# A nanobody against a MarR family regulator

The target, a MarR family transcriptional regulator from Alphaproteobacteria: MSFDLDRFLPYRLSVAAARLSRRFAALYEAEAGLSTPEWRVLAHLAHSGAVSVRDITARVHLDKSMVSRAASRLQEAGLVRKSGNAADRRLVALELTPAGRALMARLGRIAEAFQADLLAELGPEAEALDRALAKIDQRENRD

The starting nanobody: QVQLQESGGGLVQAGGSLRLSCAASGNIRGFPLMGWYRQAPGKEREFVAAITRLGSAIYADSVKGRFTISRDNAKNTVYLQMNSLKPEDTAVYYCASILGGYWGQGTQVTVSS

Predicted starting complex, target first:
């Protein structure tokens, strides 16, 4: 009797998530030339407001070097800026600039359309999937 | 290597119009997000407008309704039509490949009162 990787839920979820992420990435890459790390930094800042790079790294599924490099490129592009107290590095955070907010308003519409299409594809199973993912998050969200 | 070259700047009276052009040396389809920034003396560079590959335009609040950004992929060019110009619009205007890391050298726009 052998372990069946194709039925192992953590593996299946990882593969499915990667496929969905790639489908959506094609849209923001085509629209604005964003890499996945850049998208995730922008999206998180749009959601959470001004936060530190460490907080972003803890919340996105990317290593810290990728997050730091993406943040630097976004700063150079004028989409993100540093904010906070220069005298206290613990208060230094990143936030969207007006250009970053305007871009994320546009990309947010694309994300909403992608989500609507995905939910339509899943049909009756969409709500059940959402509940299943919420259960997984509750058990793992003890940090 | 990619070069962006702005043109169309100049001196104009308040209420007037100018059209800026930004010619790219390579295929502009390689630059999905193109934009314009400006910098007045003694101030930080600020965002003016951007246009996505699919033609969606994004504007700073200070220029919304007065400026129009467009792109012509066949001519490898991005345009900024500036109407109802005000003295506060006086600045050096830069074309940029946003996230591509390429910037033009800038074109001066001066709006006299």
């Amino acid at each position: 009797m052998s372990f069946d990787l194709d039925r192992f839920l953590p593996y299946r979820l990882s593969v499915a998530a990667a496929r969905l992420s790639r489908r959506f990435a094609a849209l923001y890459e085509a629209e604005a030339g964003l890499s996945t790390p850049e998208w995730r930094v922008l999206a998180h800042l749009a959601h959470s407001g001004a936060v530190s790079v460490r907080d972003i790294t803890a919340r996105v599924h990317l290593d810290k070097s990728m997050v730091s490099r993406a943040a630097s490129r976004l700063q150079e592009a004028g989409l993100v800026r540093k904010s906070g107290n220069a005298a206290d590095r613990r208060l230094v955070a990143l936030e969207l600039t007006p250009a970053g907010r305007a871009l994320m308003a546009r990309l947010g519409r694309i994300a909403e359309a992608f989500q609507a299409d995905l939910l339509a594809e899943l049909g009756p199973e969409a709500e059940a999937l959402d509940r299943a993912l919420a259960k997984i998050d509750q058990r793992e969200n003890r940090d | 290597q990619v070069q962006l070259q702005e043109s169309g700047g100049g001196l104009v009276q308040a209420g007037g119009s100018l059209r800026l052009s930004c010619a790219a040396s390579g295929n502009i389809r390689g630059f999905p997000l193109m934009g314009w920034y400006r910098q007045a003396p003694g101030k930080e560079r600020e965002f003016v407008a951007a246009i996505t590959r699919l033609g969606s335009a994004i504007y700073a609040d200070s220029v919304k309704g007065r400026f129009t950004i467009s792109r012509d992929n066949a001519k490898n060019t991005v345009y900024l039509q500036m109407n109802s110009l005000k003295p506060e619009d006086t600045a050096v205007y830069y074309c940029a490949s946003i996230l591509g890391g390429y910037w033009g050298q800038g074109t001066q726009v001066t709006v006299s009162s």

The site is mostly helical and takes in the target's Glu29 to Glu38, Arg73 to Leu79, and Pro98 to Arg109. At the start, the binder's CDR1 lies against target Ala32, CDR2 reaches from Ala30 and Glu31 to Arg106, and CDR3 meets Leu34, Leu74, Ala77 and Leu79. Numbering is sequential along each chain, with no antibody scheme.

Nothing here is measured: the structures are predictions, and every outcome is inferred from them. Each mutant is compared with the reference, the best design up to that point.

## Valine in place of Ile98

This CDR3 replacement is expected to help. Isoleucine rests on target Leu79, whereas valine only grazes Ala77. The binder's Leu99 also leaves Leu79, but its Tyr37 and Ile58 gain packing on target Ala77 and Ala99, respectively. Perhaps the shorter side chain lets the framework settle closer. Val98 enters the reference.

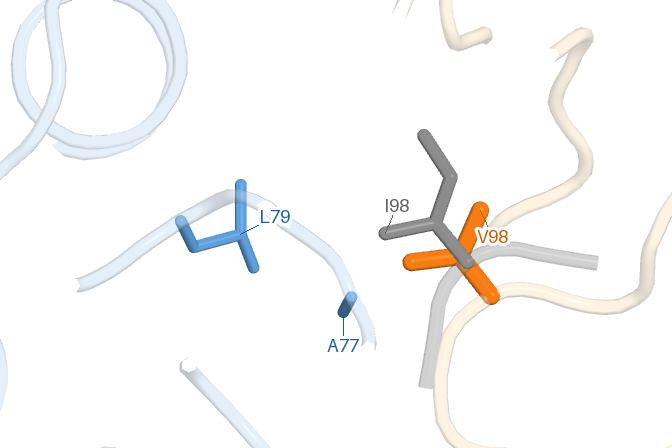
Valine in place of Ile98 near target Ala77 and Leu79, with the old side chain gray, the new one orange and target residues blue. Throughout, dashed lines are the polar contacts of just the one model drawn; only those that persist from model to model count as bonds in the text.

## Phenylalanine in place of Pro32

In CDR1, phenylalanine is expected to hurt. It keeps proline's contacts with target Ala32 and Gly33 and adds Glu29 and Ala30, but the binder's Leu99 loses target Ala77. The ring may shift the binder, or the loop may miss proline's rigidity.

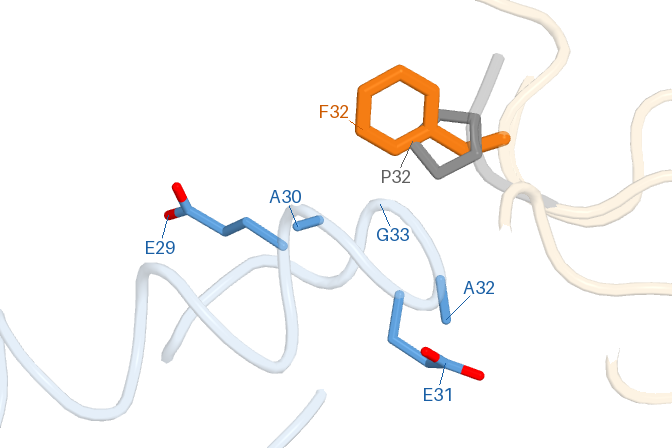
Phenylalanine in place of Pro32, beside target Glu29 through Gly33.

## Tyrosine in place of Ile58

Tyrosine at this CDR2 position is expected to hurt badly. Isoleucine sits against target Ala99 and Leu103, while the mutant cannot be placed reliably on the target. A large ring probably lacks room against this helix.

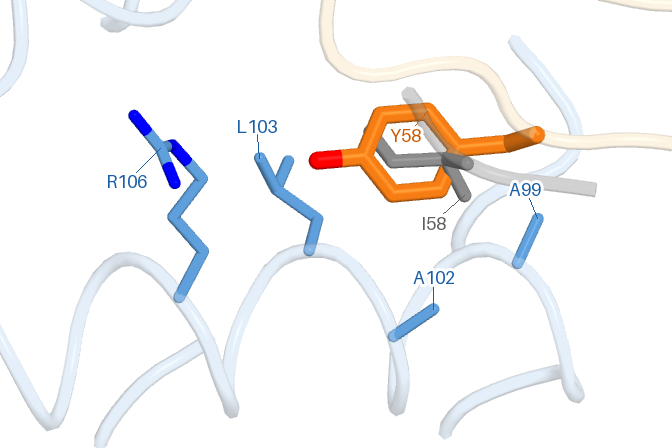
Tyrosine in place of Ile58, with target Ala99, Ala102, Leu103 and Arg106.

## Lysine in place of Leu99

We expect this CDR3 replacement to hurt. Leucine packs against target Glu38, Arg73 and Ala77, with a backbone hydrogen bond to Arg73. Lysine instead lies along Leu34 and Glu38, forms a salt bridge with Glu38 and hydrogen-bonds to the Gly33 backbone. These polar gains apparently cannot repay the loss of Arg73 and Ala77.

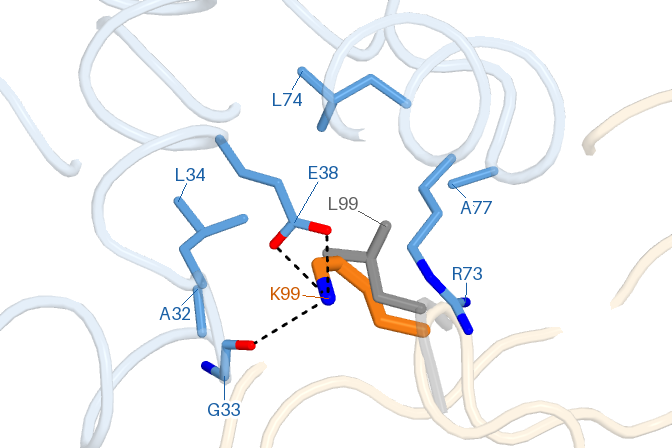
Lysine in place of Leu99, among target residues including Gly33, Leu34, Glu38, Arg73 and Ala77.

## Phenylalanine in place of Ser56

Here in CDR2, the replacement is expected to help. Serine hydrogen-bonds to target Glu31 and Arg106 and packs on the arginine; phenylalanine keeps only the packing. An aromatic face suits arginine's flat, charged end, which may outweigh both bonds. The reference now carries Val98 and Phe56.

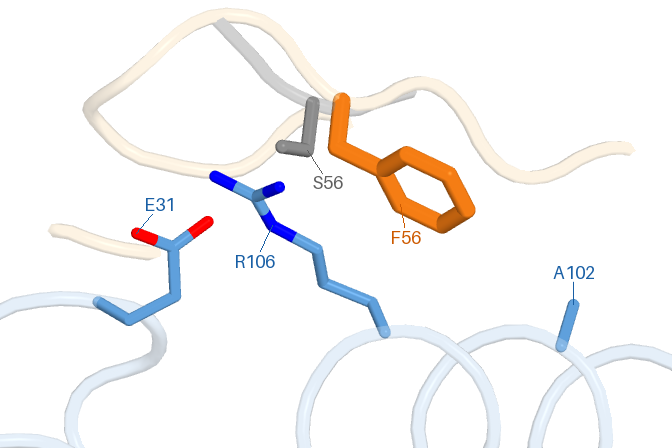
Phenylalanine in place of Ser56, with target Glu31, Ala102 and Arg106.

## Lysine in place of Arg29

Little difference is expected from this CDR1 replacement. Neither side chain makes lasting contact with the target, and the positive charge is preserved. The reference keeps Arg29.

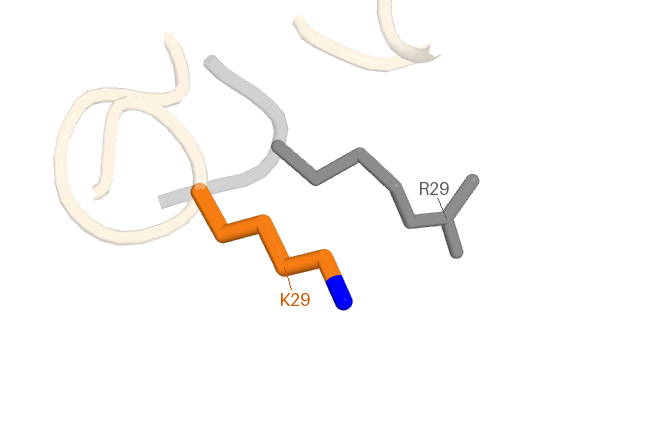
Lysine in place of Arg29, with no target residue near enough to draw.

## Valine in place of Leu99

Shortening this side chain is expected to hurt. Leucine spans target Glu38, Arg73, Leu74 and Ala77, with its backbone bond to Arg73, but valine touches only Leu34. The binder's Val98 gains packing on Ala77, evidently too little compensation. As with lysine, leaving the target's Arg73 helix is the likely cost.

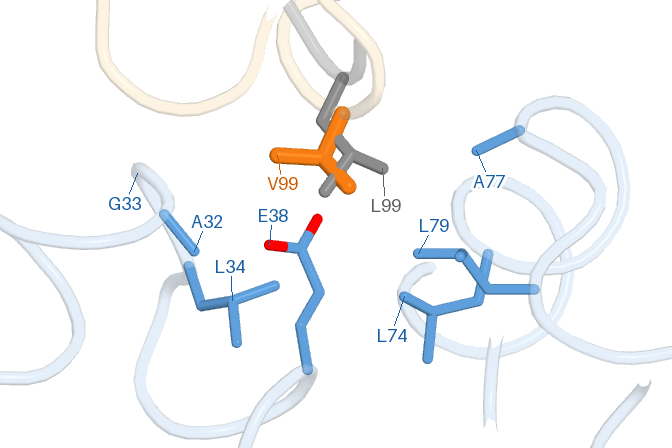
Valine in place of Leu99, among target residues including Leu34, Glu38, Leu74 and Ala77.

## Leucine in place of Phe56

This replacement is expected to hurt considerably. Leucine still leans on target Arg106, but the backbone hydrogen bond between binder Arg53 and target Glu31 disappears. Being hydrophobic seems insufficient here, which points to the ring itself.

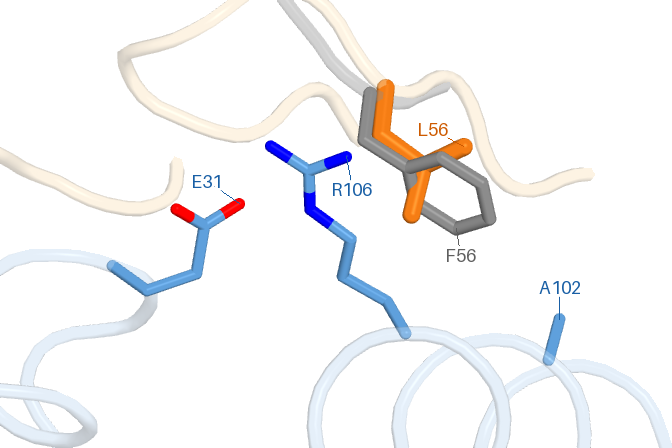
Leucine in place of Phe56, with target Glu31, Ala102 and Arg106.

## Phenylalanine in place of Leu54

A ring at this CDR2 position is expected to help. Leucine only brushes target Glu31 and Arg106, whereas phenylalanine lies against Ala30 and Glu31, plausibly covering the end of that helix better. Phe54 joins Val98 and Phe56 in the reference.

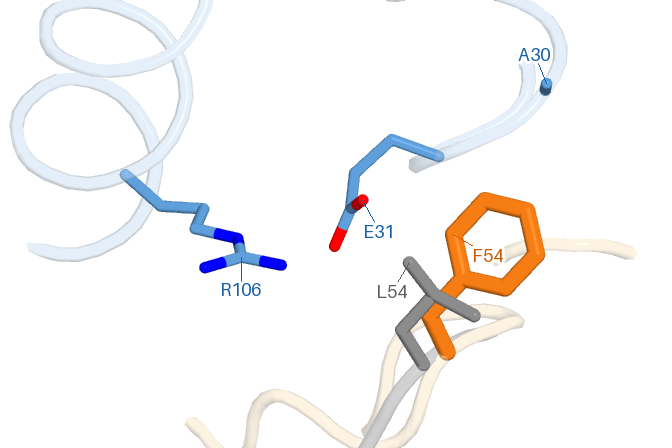
Phenylalanine in place of Leu54, with target Ala30, Glu31 and Arg106.

## Leucine in place of Phe56, alongside Phe54

On the new reference, leucine is again expected to hurt a great deal. Contact with target Arg106 persists, but binder Ile58 loses target Ala99, and binder Leu99 trades Glu38 and Arg73 for Leu34. The losses differ from before, so the missing aromatic face is the likelier common cause.

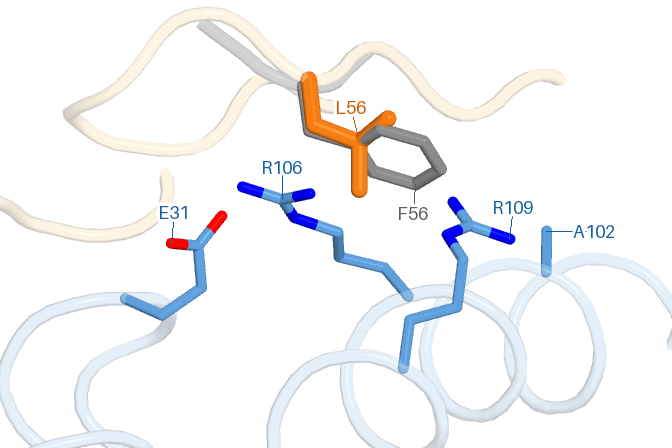
Leucine in place of Phe56, with target Glu31, Ala102, Arg106 and Arg109.

## Tyrosine in place of Phe54

The added hydroxyl is expected neither to help nor to hurt. Both rings pack on target Ala30 and Glu31, and tyrosine gains no hydrogen bond. Phe54 stays.

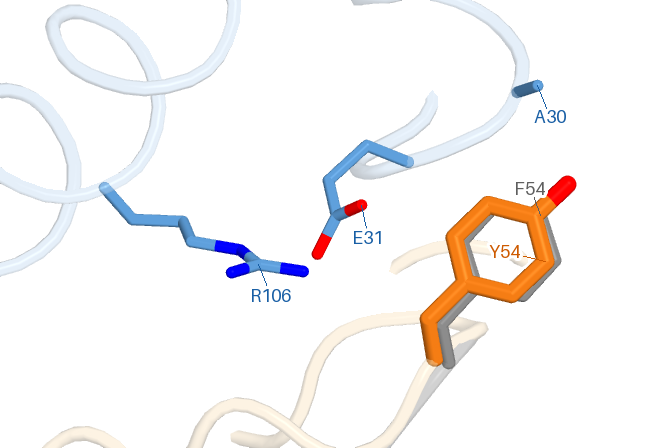
Tyrosine in place of Phe54, with target Ala30, Glu31 and Arg106.

## Aspartate in place of Thr52

Acid at this CDR2 position is expected to hurt severely. Threonine packs on and hydrogen-bonds to target Glu31. Aspartate forms a salt bridge with target Arg106 but brings its negative charge close to Glu31. Repulsion may explain why binder Arg53 loses its backbone bond to Glu31, and Phe54 its packing on Ala30 and Glu31.

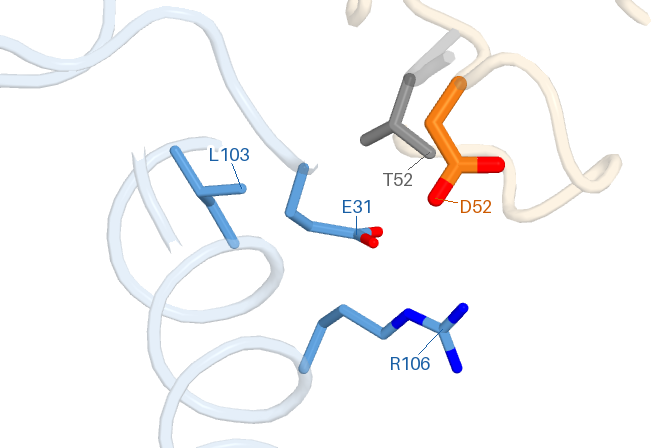
Aspartate in place of Thr52, with target Glu31, Leu103 and Arg106.

## Lysine in place of Thr52

The opposite charge is also expected to hurt badly. Although lysine could in principle pair with target Glu31, no dependable binding arrangement emerges. Taken with aspartate, this suggests a position that needs a small, neutral hydrogen-bond partner.

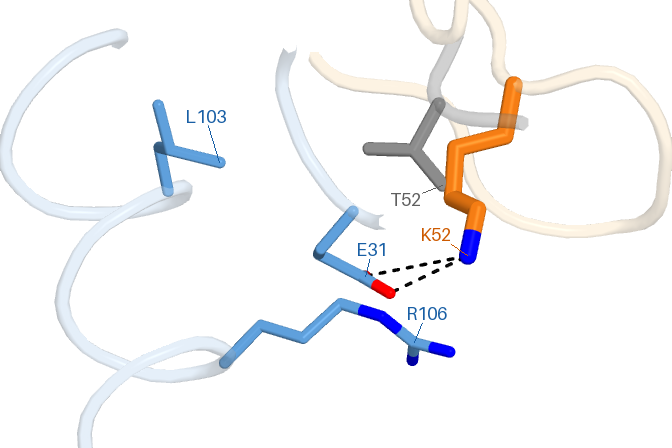
Lysine in place of Thr52, with target Glu31, Leu103 and Arg106.

## Valine in place of Ile58

We expect essentially no change from this replacement. Valine keeps isoleucine's packing on target Ala99, Ala102 and Leu103. Binder Phe47 picks up target Gly78, and Phe56 picks up Ala102, without a net benefit. The reference retains Ile58.

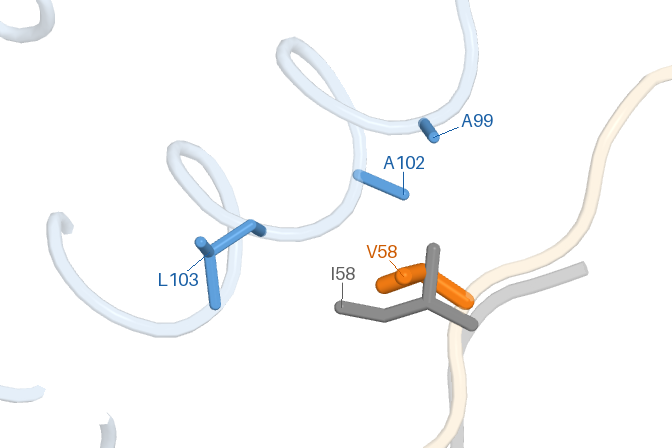
Valine in place of Ile58, with target Ala99, Ala102 and Leu103.

## Leucine in place of Val98

Lengthening this side chain is expected to hurt. Leucine packs on target Ala77, which valine merely skims, but binder Leu99 swaps target Glu38 for Leu34. Since isoleucine also trails valine, extra bulk here may disturb the seating of CDR3.

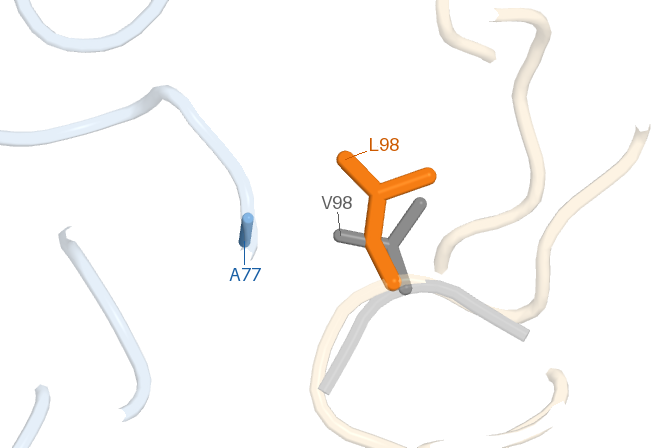
Leucine in place of Val98, beside target Ala77.

## Arginine in place of Ile58

This mutant is expected to suffer heavily. Isoleucine fits against target Ala99, Ala102 and Leu103, while arginine yields no credible placement. A long, charged side chain probably suits this nonpolar patch poorly and, like tyrosine, may simply be too big.

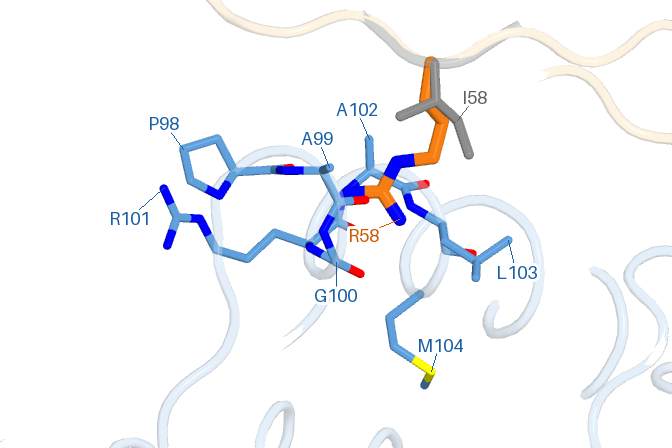
Arginine in place of Ile58, laid onto the reference's pose beside target Pro98 through Met104.

## The final design and what the target wants

The best design overall: QVQLQESGGGLVQAGGSLRLSCAASGNIRGFPLMGWYRQAPGKEREFVAAITRFGFAIYADSVKGRFTISRDNAKNTVYLQMNSLKPEDTAVYYCASVLGGYWGQGTQVTVSS

It carries Phe54, Phe56 and Val98 and is predicted to be far better than the starting nanobody, though its modelled interface is only moderately certain.

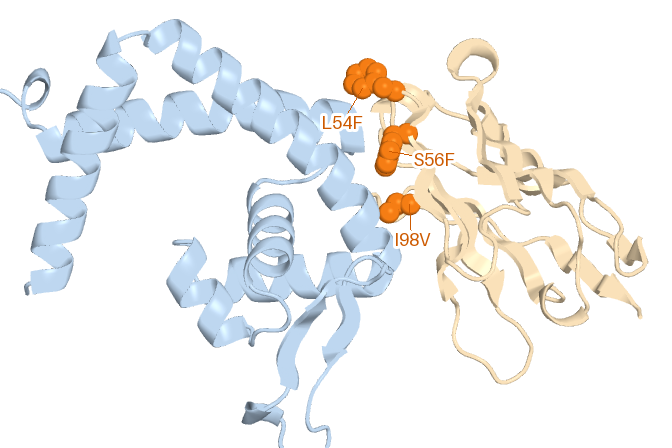
The whole final complex, target pale blue and binder pale orange, with side chains that differ from the start as orange spheres.

The predictions favor a CDR2 with small, neutral Thr52 bonded to target Glu31, phenylalanine or tyrosine at 54 over Ala30 and Glu31, and Phe56 against Arg106. Binder position 58 wants isoleucine or valine for the target's Ala99, Ala102 and Leu103. In CDR3, they favor compact Val98 beside Leu99, which reaches target Glu38, Arg73, Leu74 and Ala77. Binder Pro32 is best left on target Ala32 and Gly33. The binder's Leu33, Tyr37, Phe47 and Arg53 also make contacts, but their preferences are untested.

The predictions argue against charge at binder position 52, leucine at 56, large side chains at 58, extra bulk at 32 or 98, and lysine or valine at 99. Fit appears to matter more than added contacts: both mutants that gain a salt bridge are expected to hurt.